Binder mutations against a Rieske domain-containing protein

The target is a Rieske domain-containing protein from unclassified Bacteroidota, and the sequence may cover just one domain of it.

Target sequence: MGIKLDAKYYFHKFVSKIMKRINTIFLLVALFSIFACTKDNPVDEIIPYANVNFTINPASIQYDNLNIVGNFAYVTGGYRGIILYHASLNEYKAFERTSPYDFPNDFECRVKVDESGLIAVDECSGSKYILLDGSPFEGPATLPLKQYNAVFDGVNLHVFN

Starting binder: DKIKELEKKIEEIEKNKEYVDSPMLELLKNSVKNADPKDEKKYEALKAILEYTLRQIAEKKAQ

Co-folded model of the target and the binder:
């Protein structure tokens, strides 16, 4: 009688100890999940939201040979226009033309592609941006160009936010 | 020549690729590979971008 009671007591204590460890591990995993933090791109807070949702064929004549790697096209859309850039075989970029450096103080300032086809220039401030990723690399600007999603399916380019 | 100069800069960036965004490095490599040596404006732009990238690497290494 007494030996069986002792074994049952130790078994319950062992199981309780394991259950506490499992609960602690679950709590730690749950706590770790709440540390997941996404940071907003500051340029999204500066330039007013505009709904962007359109699809084009980059091979269409109206897009100035956008289907050729290294080419670009200006399109209507976004806040004050969009640059579409063909960065690599299946990768396009879509940039808001509104200058993130000059807006809102000089809200008419827009970037344009220079003669190289690789640089977007803000002629108001002299800031220059790399069209490969929208990052500033020359002049006073420190924030990148606002980007839209650009997904190419092999035939059509879907541009959206 | 001009293309070989750009390729040497790419090689230096690749030696320090831990300081460079991997998708950006691939785009730079493709731009140099596809560069037309007669396009002076594109050569100057690629050169400026690669030099900027190398300066950014140096700054990150100094941190």
């Amino acid at each position: 009688m007494g030996i069986k009671l002792d074994a049952k007591y130790y078994f319950h204590k062992f199981v309780s100890k394991i259950m506490k460890r499992i609960n602690t591990i679950f709590l730690l995993v749950a706590l770790f999940s709440i540390f997941a933090c996404t940071k907003d791109n500051p340029v999204d807070e500066i330039i007013p939201y505009a709904n962007v949702n359109f699809t084009i064929n980059p091979a269409s004549i109206q897009y100035d040979n956008l289907n050729i790697v290294g080419n670009f096209a200006y399109v209507t859309g976004g806040y004050r226009g969009i640059i579409l850039y063909h960065a690599s075989l299946n990768e396009y970029k879509a940039f808001e033309r509104t200058s993130p450096y000059d807006f809102p103080n000089d809200f008419e300032c827009r970037v344009k592609v220079d003669e190289s086809g690789l640089i977007a220039v803000d002629e108001c401030s002299g800031s220059k941006y790399i069209l490969l990723d929208g990052s500033p690399f020359e002049g006073p600007a420190t924030l990148p160009l606002k980007q839209y999603n650009a997904v190419f399916d092999g035939v059509n380019l879907h541009v959206f936010n | 020549d001009k293309i070989k100069e750009l390729e040497k800069k790419i090689e230096e960036i690749e030696k320090n690729k831990e300081y460079v965004d991997s998708p950006m490095l691939e785009l730079l490599k493709n731009s140099v590979k596809n560069a037309d040596p007669k396009d002076e404006k594109k050569y100057e732009a690629l050169k400026a971008i690669l030099e900027y990238t190398l300066r950014q690497i140096a700054e990150k290494k100094a941190q």

All structures and effects on binding here are computed estimates, untested by experiment.

1. Problem: Does S31R/L46M compromise predicted binding relative to the template, the best design so far (here the starting binder)? Solution: No, it roughly matches it, and the template stays. On binder helix 2, S31 only grazes target L132, whereas R31 meets target L118 and hydrogen-bonds to target Y85 and the A87 backbone. On helix 3, M46 loosens leucine's contact with L118. Gains and losses may cancel.

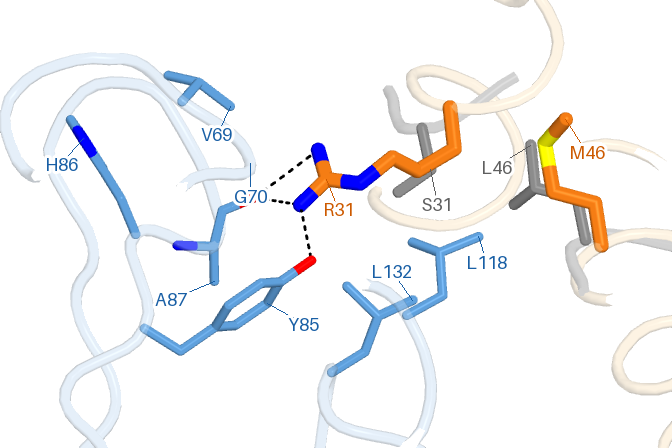
S31R/L46M near target Y85, A87, L118 and L132, with old side chains gray, new ones orange and target residues blue. Only one of the repeated predictions is pictured each time, with dashes for its possible hydrogen bonds; the discussion ignores those that don't recur across predictions.

2. Problem: Is predicted binding impaired by L28Y? Solution: Yes, severely, so the template stays. On helix 2, L28 rests on target L132, and tyrosine reaches I130 as well. However, binder M24, L27 and Y52 lose contact with target L132, A87 and I130, respectively. The bulky ring probably displaces its neighbors.

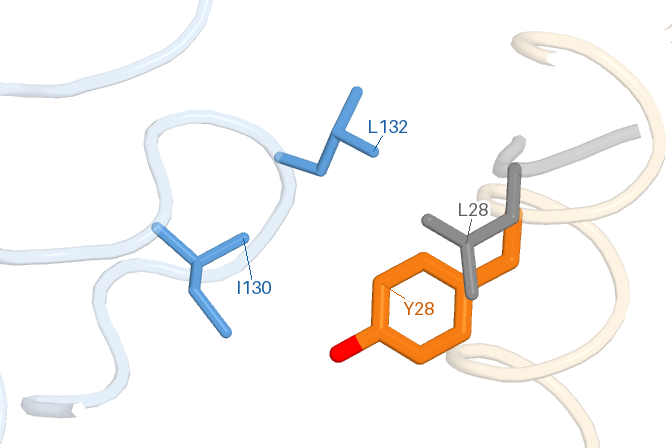
L28Y beside target I130 and L132.

3. Problem: Rate S31Q as positive, negative or null for predicted affinity. Solution: Strongly positive, most likely, and this becomes the template. Glutamine lies against target L132, which serine hardly reached, although binder L46 leaves target L118. Its extra methylenes plausibly cover the leucine while its amide can stay hydrated.

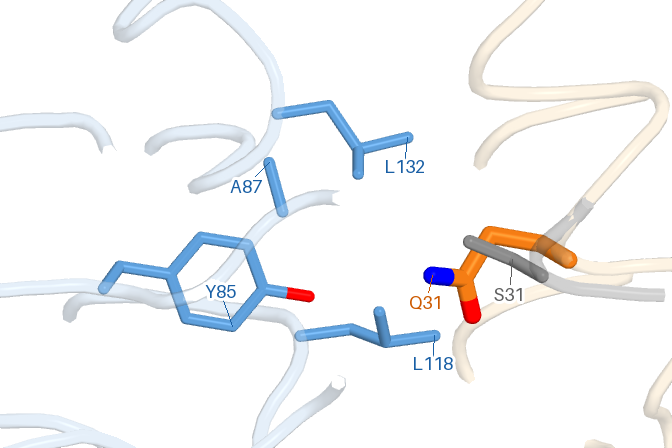
S31Q among target Y85, A87, L118 and L132.

4. Problem: Is the Q31M/Y52M variant predicted to be a stronger binder? Solution: No, a much weaker one, and it is dropped. M31 keeps target L132 and adds L118. On helix 3, Y52 lies against target I130 and F137 and hydrogen-bonds to the P136 backbone, while M52 retains only F137. Binder A45 also loses target I119. Losing the tyrosine's ring and hydroxyl is a plausible cause, but neither mutation is tested alone.

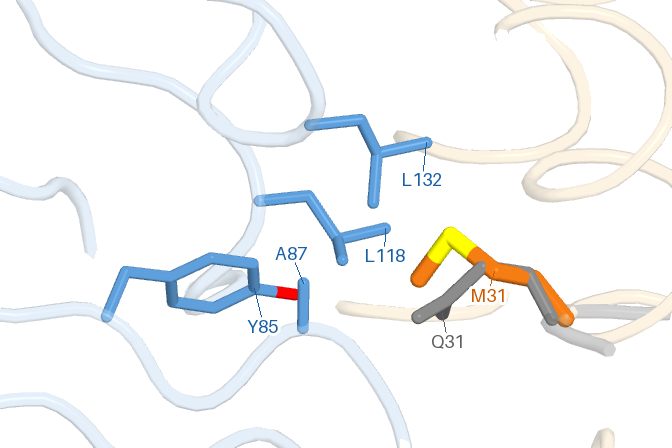
Q31M among target Y85, A87, L118 and L132.

5. Problem: Does L27F/Y52R compromise predicted binding relative to the template? Solution: Yes, badly, and the template stands. In the template, L27 on helix 2 touches target A87 and L132, and Y52 covers target I130 and F137. The variant cannot be placed reliably, so its contacts are unknown. Charged arginine may suit that nonpolar surface poorly, though this step cannot separate the mutations.

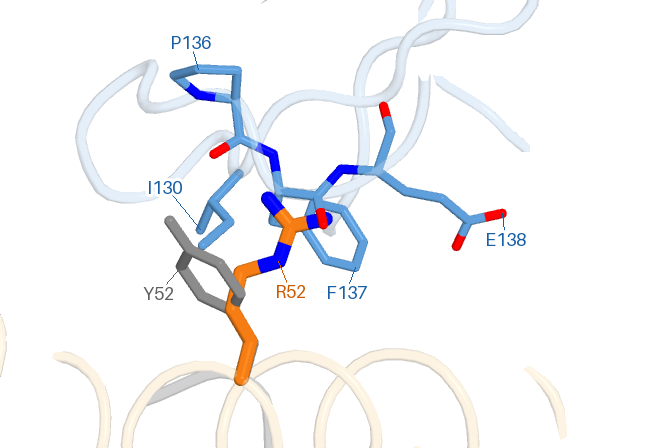
Y52R overlaid on the template's pose, near target I130, P136 and F137.

6. Problem: Is predicted binding impaired by I49N/Y52K? Solution: Yes, heavily, and neither mutation is kept. The template's I49, on helix 3, sits against target L118 and I130, a turn from Y52. No trustworthy binding mode emerges for the variant. Asparagine and lysine are costly to strip of water, so either could disfavor this hydrophobic patch.

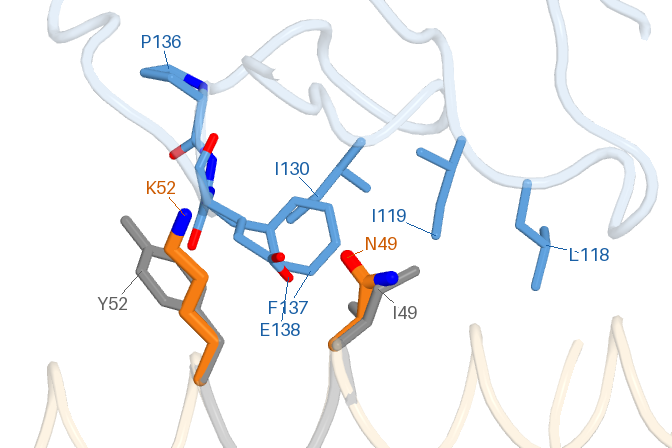
I49N/Y52K overlaid on the template's pose, near target L118, I130, P136 and F137.

7. Problem: Rate M24V as positive, negative or null for predicted affinity. Solution: Strongly negative, most likely, so M24 stays. From helix 2, methionine spans target I130, L132 and D133, but valine reaches only D133. Binder L27 also loses target A87. New contacts from binder Q31 and L46 to target L118, and from binder I49 to target F137, do not compensate. Position 24 seems to need a long hydrophobic side chain.

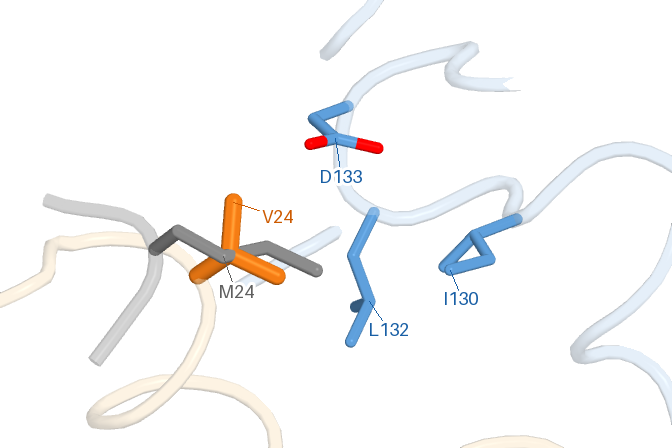
M24V beside target I130, L132 and D133.

8. Problem: Is the K42R variant predicted to be a stronger binder? Solution: No, it binds about as well in the model, and the template is unchanged. On helix 3, both lysine and arginine lie against target L118, each offering a long aliphatic stem with a positive tip. Arginine adds a hydrogen bond to the target's S116 backbone, with no evident benefit, perhaps because water competes for it.

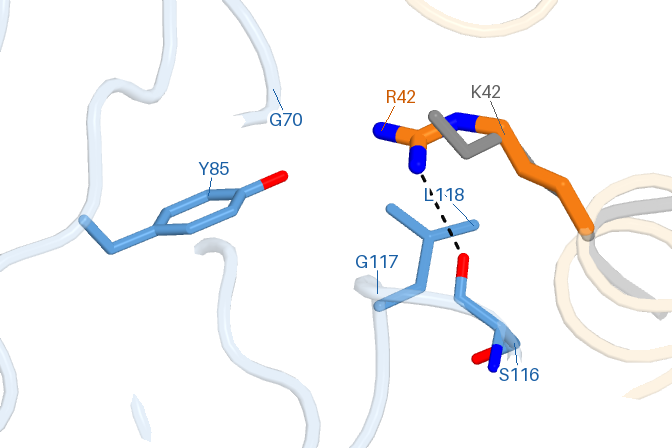
K42R near target Y85, S116 and L118.

9. Problem: Does K42I compromise predicted binding relative to the template? Solution: Yes, greatly, so K42 remains. Isoleucine contacts target S116 in place of L118. Binder L46 takes up L118, while binder L27 loses target A87. A short, branched, uncharged side chain appears unable to do lysine's job beside this target loop.

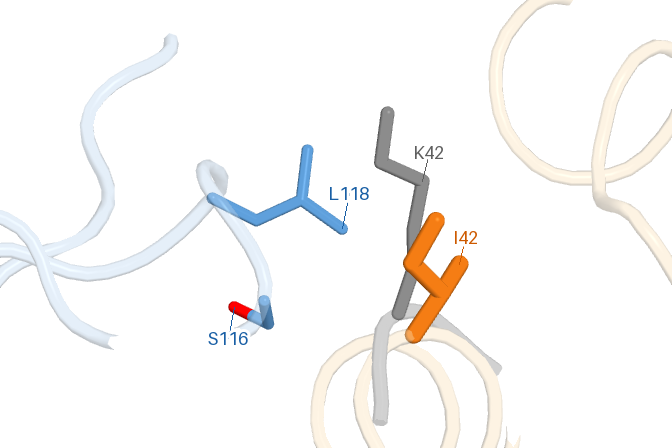
K42I beside target S116 and L118.

10. Problem: Is predicted binding impaired by L27I/I49Y? Solution: Yes, sharply, and the pair is discarded. I27 keeps target L132 but loses A87, and Y49 keeps target I130 while trading L118 for F137. Binder M24, L28 and K42 also lose target I130, L132 and L118, respectively. Altered branching at 27 or added bulk at 49 could be unsettling both helices.

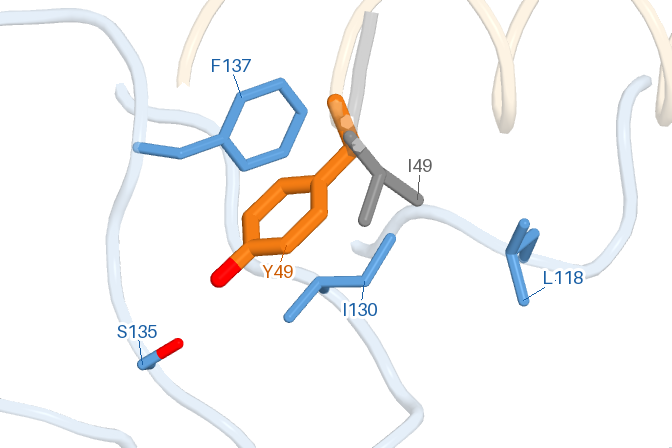
I49Y among target L118, I130 and F137.

11. Problem: Rate K42M as positive, negative or null for predicted affinity. Solution: Strongly negative, most likely, and the template stays. Methionine only brushes target S116 and L118, where lysine sat firmly on L118. Binder Q31 and L46 gain contact with L118, and Q31 hydrogen-bonds to target Y85, without rescuing the result. Since arginine is tolerated and isoleucine and methionine are not, position 42 probably needs positive charge as well as length.

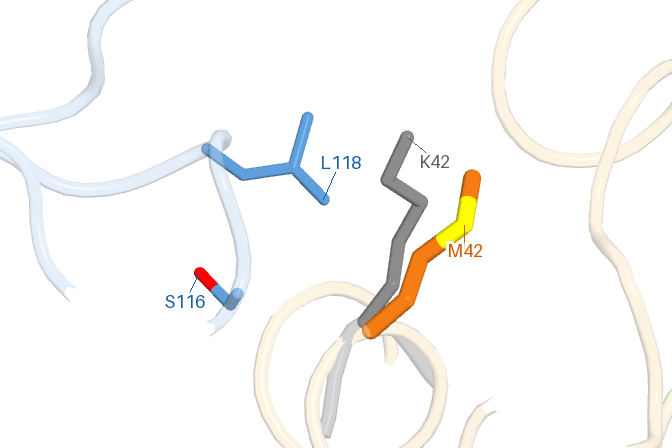
K42M beside target S116 and L118.

12. Problem: Is the K41Y/Y52V variant predicted to be a stronger binder? Solution: No, a far weaker one, and it is not kept. On helix 3, K41 lies against target E115 and S116 and forms a salt bridge with E115. The variant docks differently: Y41 hydrogen-bonds to target D114 and rests on K128, while V52 meets target I130, L132 and D133, leaving F137 and P136. Losing the charge, the ring at 52 or both may unseat the original arrangement.

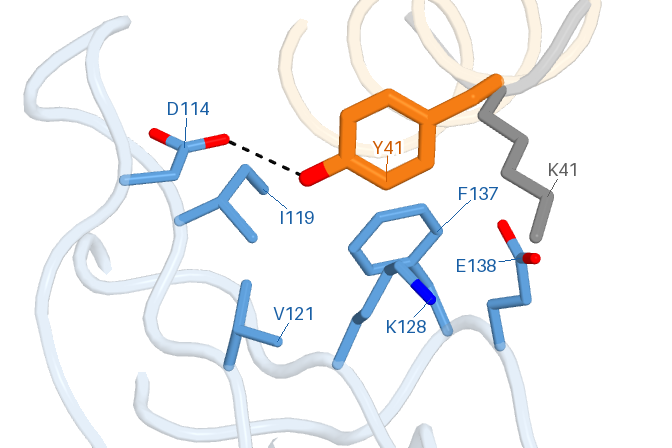
K41Y with the old binder overlaid on the new pose, near target D114, K128 and F137.

13. Problem: Does L28I/A45L compromise predicted binding relative to the template? Solution: Yes, severely, and the template holds. In the template, L28 contacts target L132, and A45 on helix 3 fits against target L118 and I119. The variant has no dependable modeled position. Leucine may be too large where a methyl group already reaches the target, although isoleucine's branching at 28 could also matter.

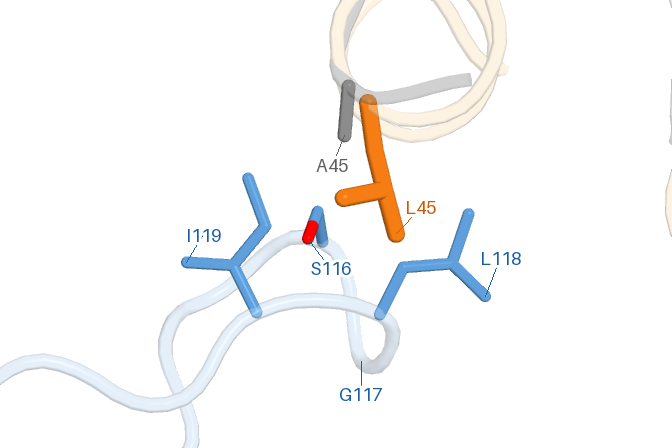
A45L overlaid on the template's pose, near target S116, L118 and I119.

14. Problem: Is predicted binding impaired by M24F/Q31S? Solution: Yes, impaired, so the template is retained. F24 preserves methionine's contacts with target I130, L132 and D133. S31 merely skims target L118 and L132, while binder L46 regains L118. This reverses the gainful mutation of step 3, which could explain the decline, so phenylalanine at 24 may well be tolerated.

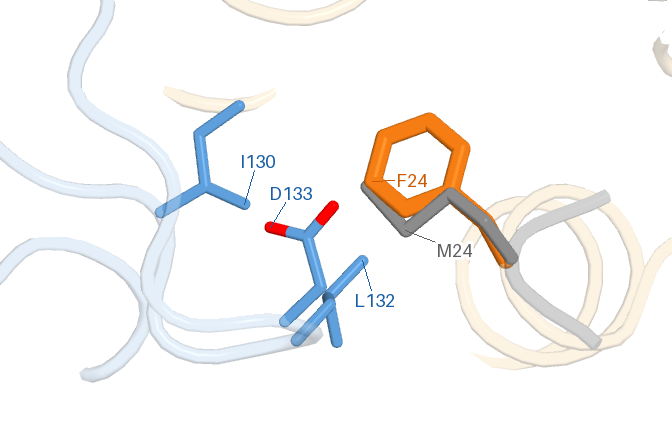
M24F beside target I130, L132 and D133.

15. Problem: Rate L27F/K42R as positive, negative or null for predicted affinity. Solution: Positive, most likely, and this becomes the template. F27 keeps target L132 and exchanges A87 for Y85, an aromatic partner for its ring. R42 stays on target L118. Nearby, binder Q31 moves from target L132 to L118 and binder I49 gains target F137, while binder M24 loses target D133 and binder L28 loses L132. Because K42R alone is neutral in step 8, F27 is the likelier source of the gain, though the two may cooperate. That also points to Y52R as the trouble in step 5.

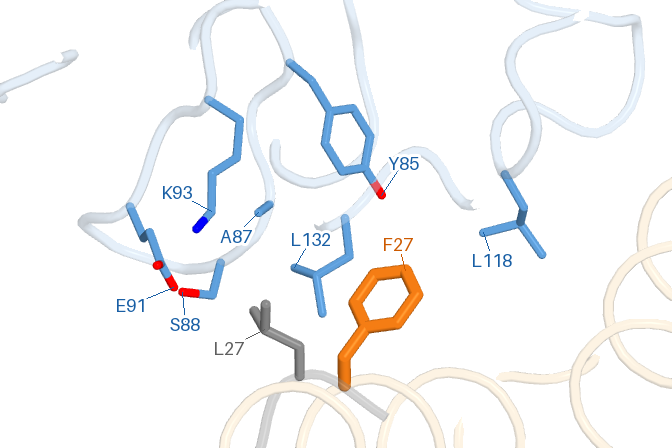
L27F among target Y85, A87 and L132.

16. Problem: Is the A45F/L46W variant predicted to be a stronger binder? Solution: No, a much weaker one, and the template stays. In the template, A45 sits against target I119 and L46 only grazes target L118. The model finds no convincing placement for the variant. Adjacent large rings may hold helix 3 away from the target, consistent with crowding at 45 in step 13, but neither is isolated.

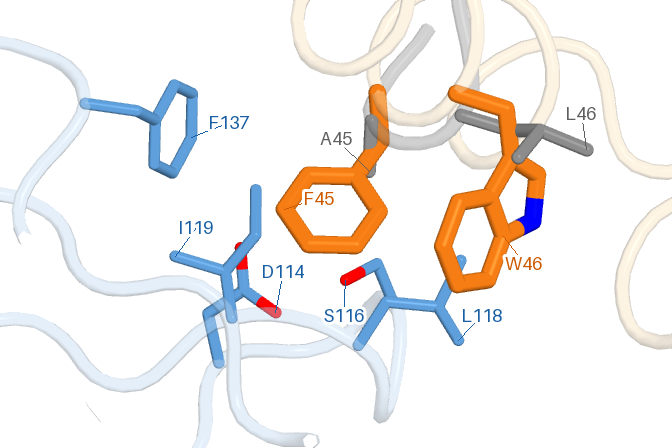
A45F/L46W overlaid on the template's pose, near target L118, I119 and F137.

17. Problem: Does Q31Y/A48T compromise predicted binding relative to the template? Solution: Yes, greatly, and neither is carried forward. The template's Q31 rests on target L118, and A48 on helix 3 lightly touches target F137. The variant's placement is too uncertain for contacts to explain the result. A rigid ring at 31 could crowd the site, or threonine, which favors helices less than alanine, could disturb helix 3.

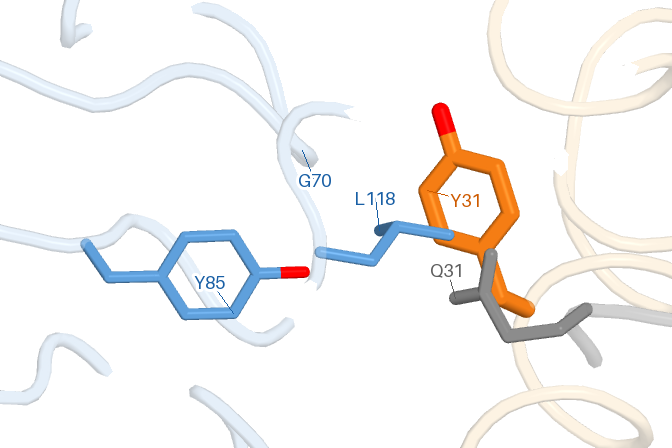
Q31Y near target G70, Y85 and L118.

18. Problem: Is predicted binding impaired by A48L? Solution: Yes, drastically, so A48 stays. Alanine's slight contact with target F137 might suggest room to fill, yet leucine alone leaves the binder without a reliable docked position. The likely reading is that helix 3 passes too close to the target here for a larger side chain, which would also fit threonine in step 17.

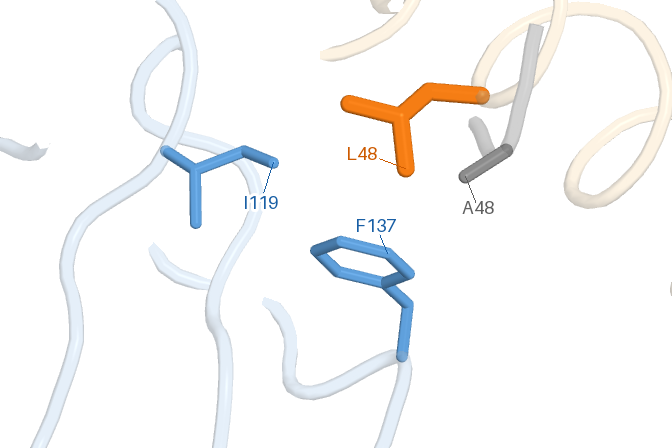
A48L overlaid on the template's pose, near target I119 and F137.

The best design overall comes from step 15 and carries L27F/S31Q/K42R. It is predicted to bind far better than the starting binder, with a confidently modeled interface.

Final binder: DKIKELEKKIEEIEKNKEYVDSPMLEFLKNQVKNADPKDEKRYEALKAILEYTLRQIAEKKAQ

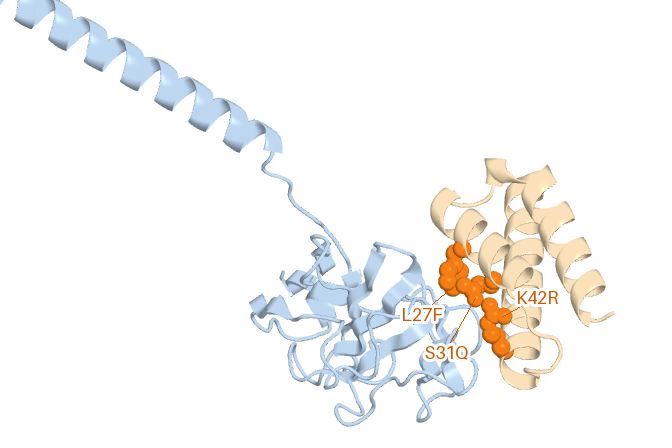
The whole final complex, with the target pale blue, the binder pale orange and side chains that differ from the start as orange spheres.

The predictions favor a binder that covers the target's hydrophobic strand and loop residues with two closely fitted helices. On helix 2, they favor a long nonpolar residue such as M24 on target I130 and L132, aromatic F27 against target Y85 and L132, and glutamine at 31 beside target L118. On helix 3, they favor small A45 against target I119, and I49 and Y52 over target I130 and F137, with the tyrosine hydrogen-bonded to the P136 backbone. Positive side chains complete the modeled interface: K41 pairs with target E115, and lysine or arginine at 42 lies on target L118.

The clearest things to avoid, each disfavored on its own, are valine at 24, tyrosine at 28, serine at 31, isoleucine or methionine at 42, and leucine at 48. Enlarging A45 or replacing K41, I49 or Y52 also fares poorly in the predictions, though only paired mutations support that. Added hydrogen bonds or hydrophobic bulk bring no dependable predicted gain, and fit appears to matter more.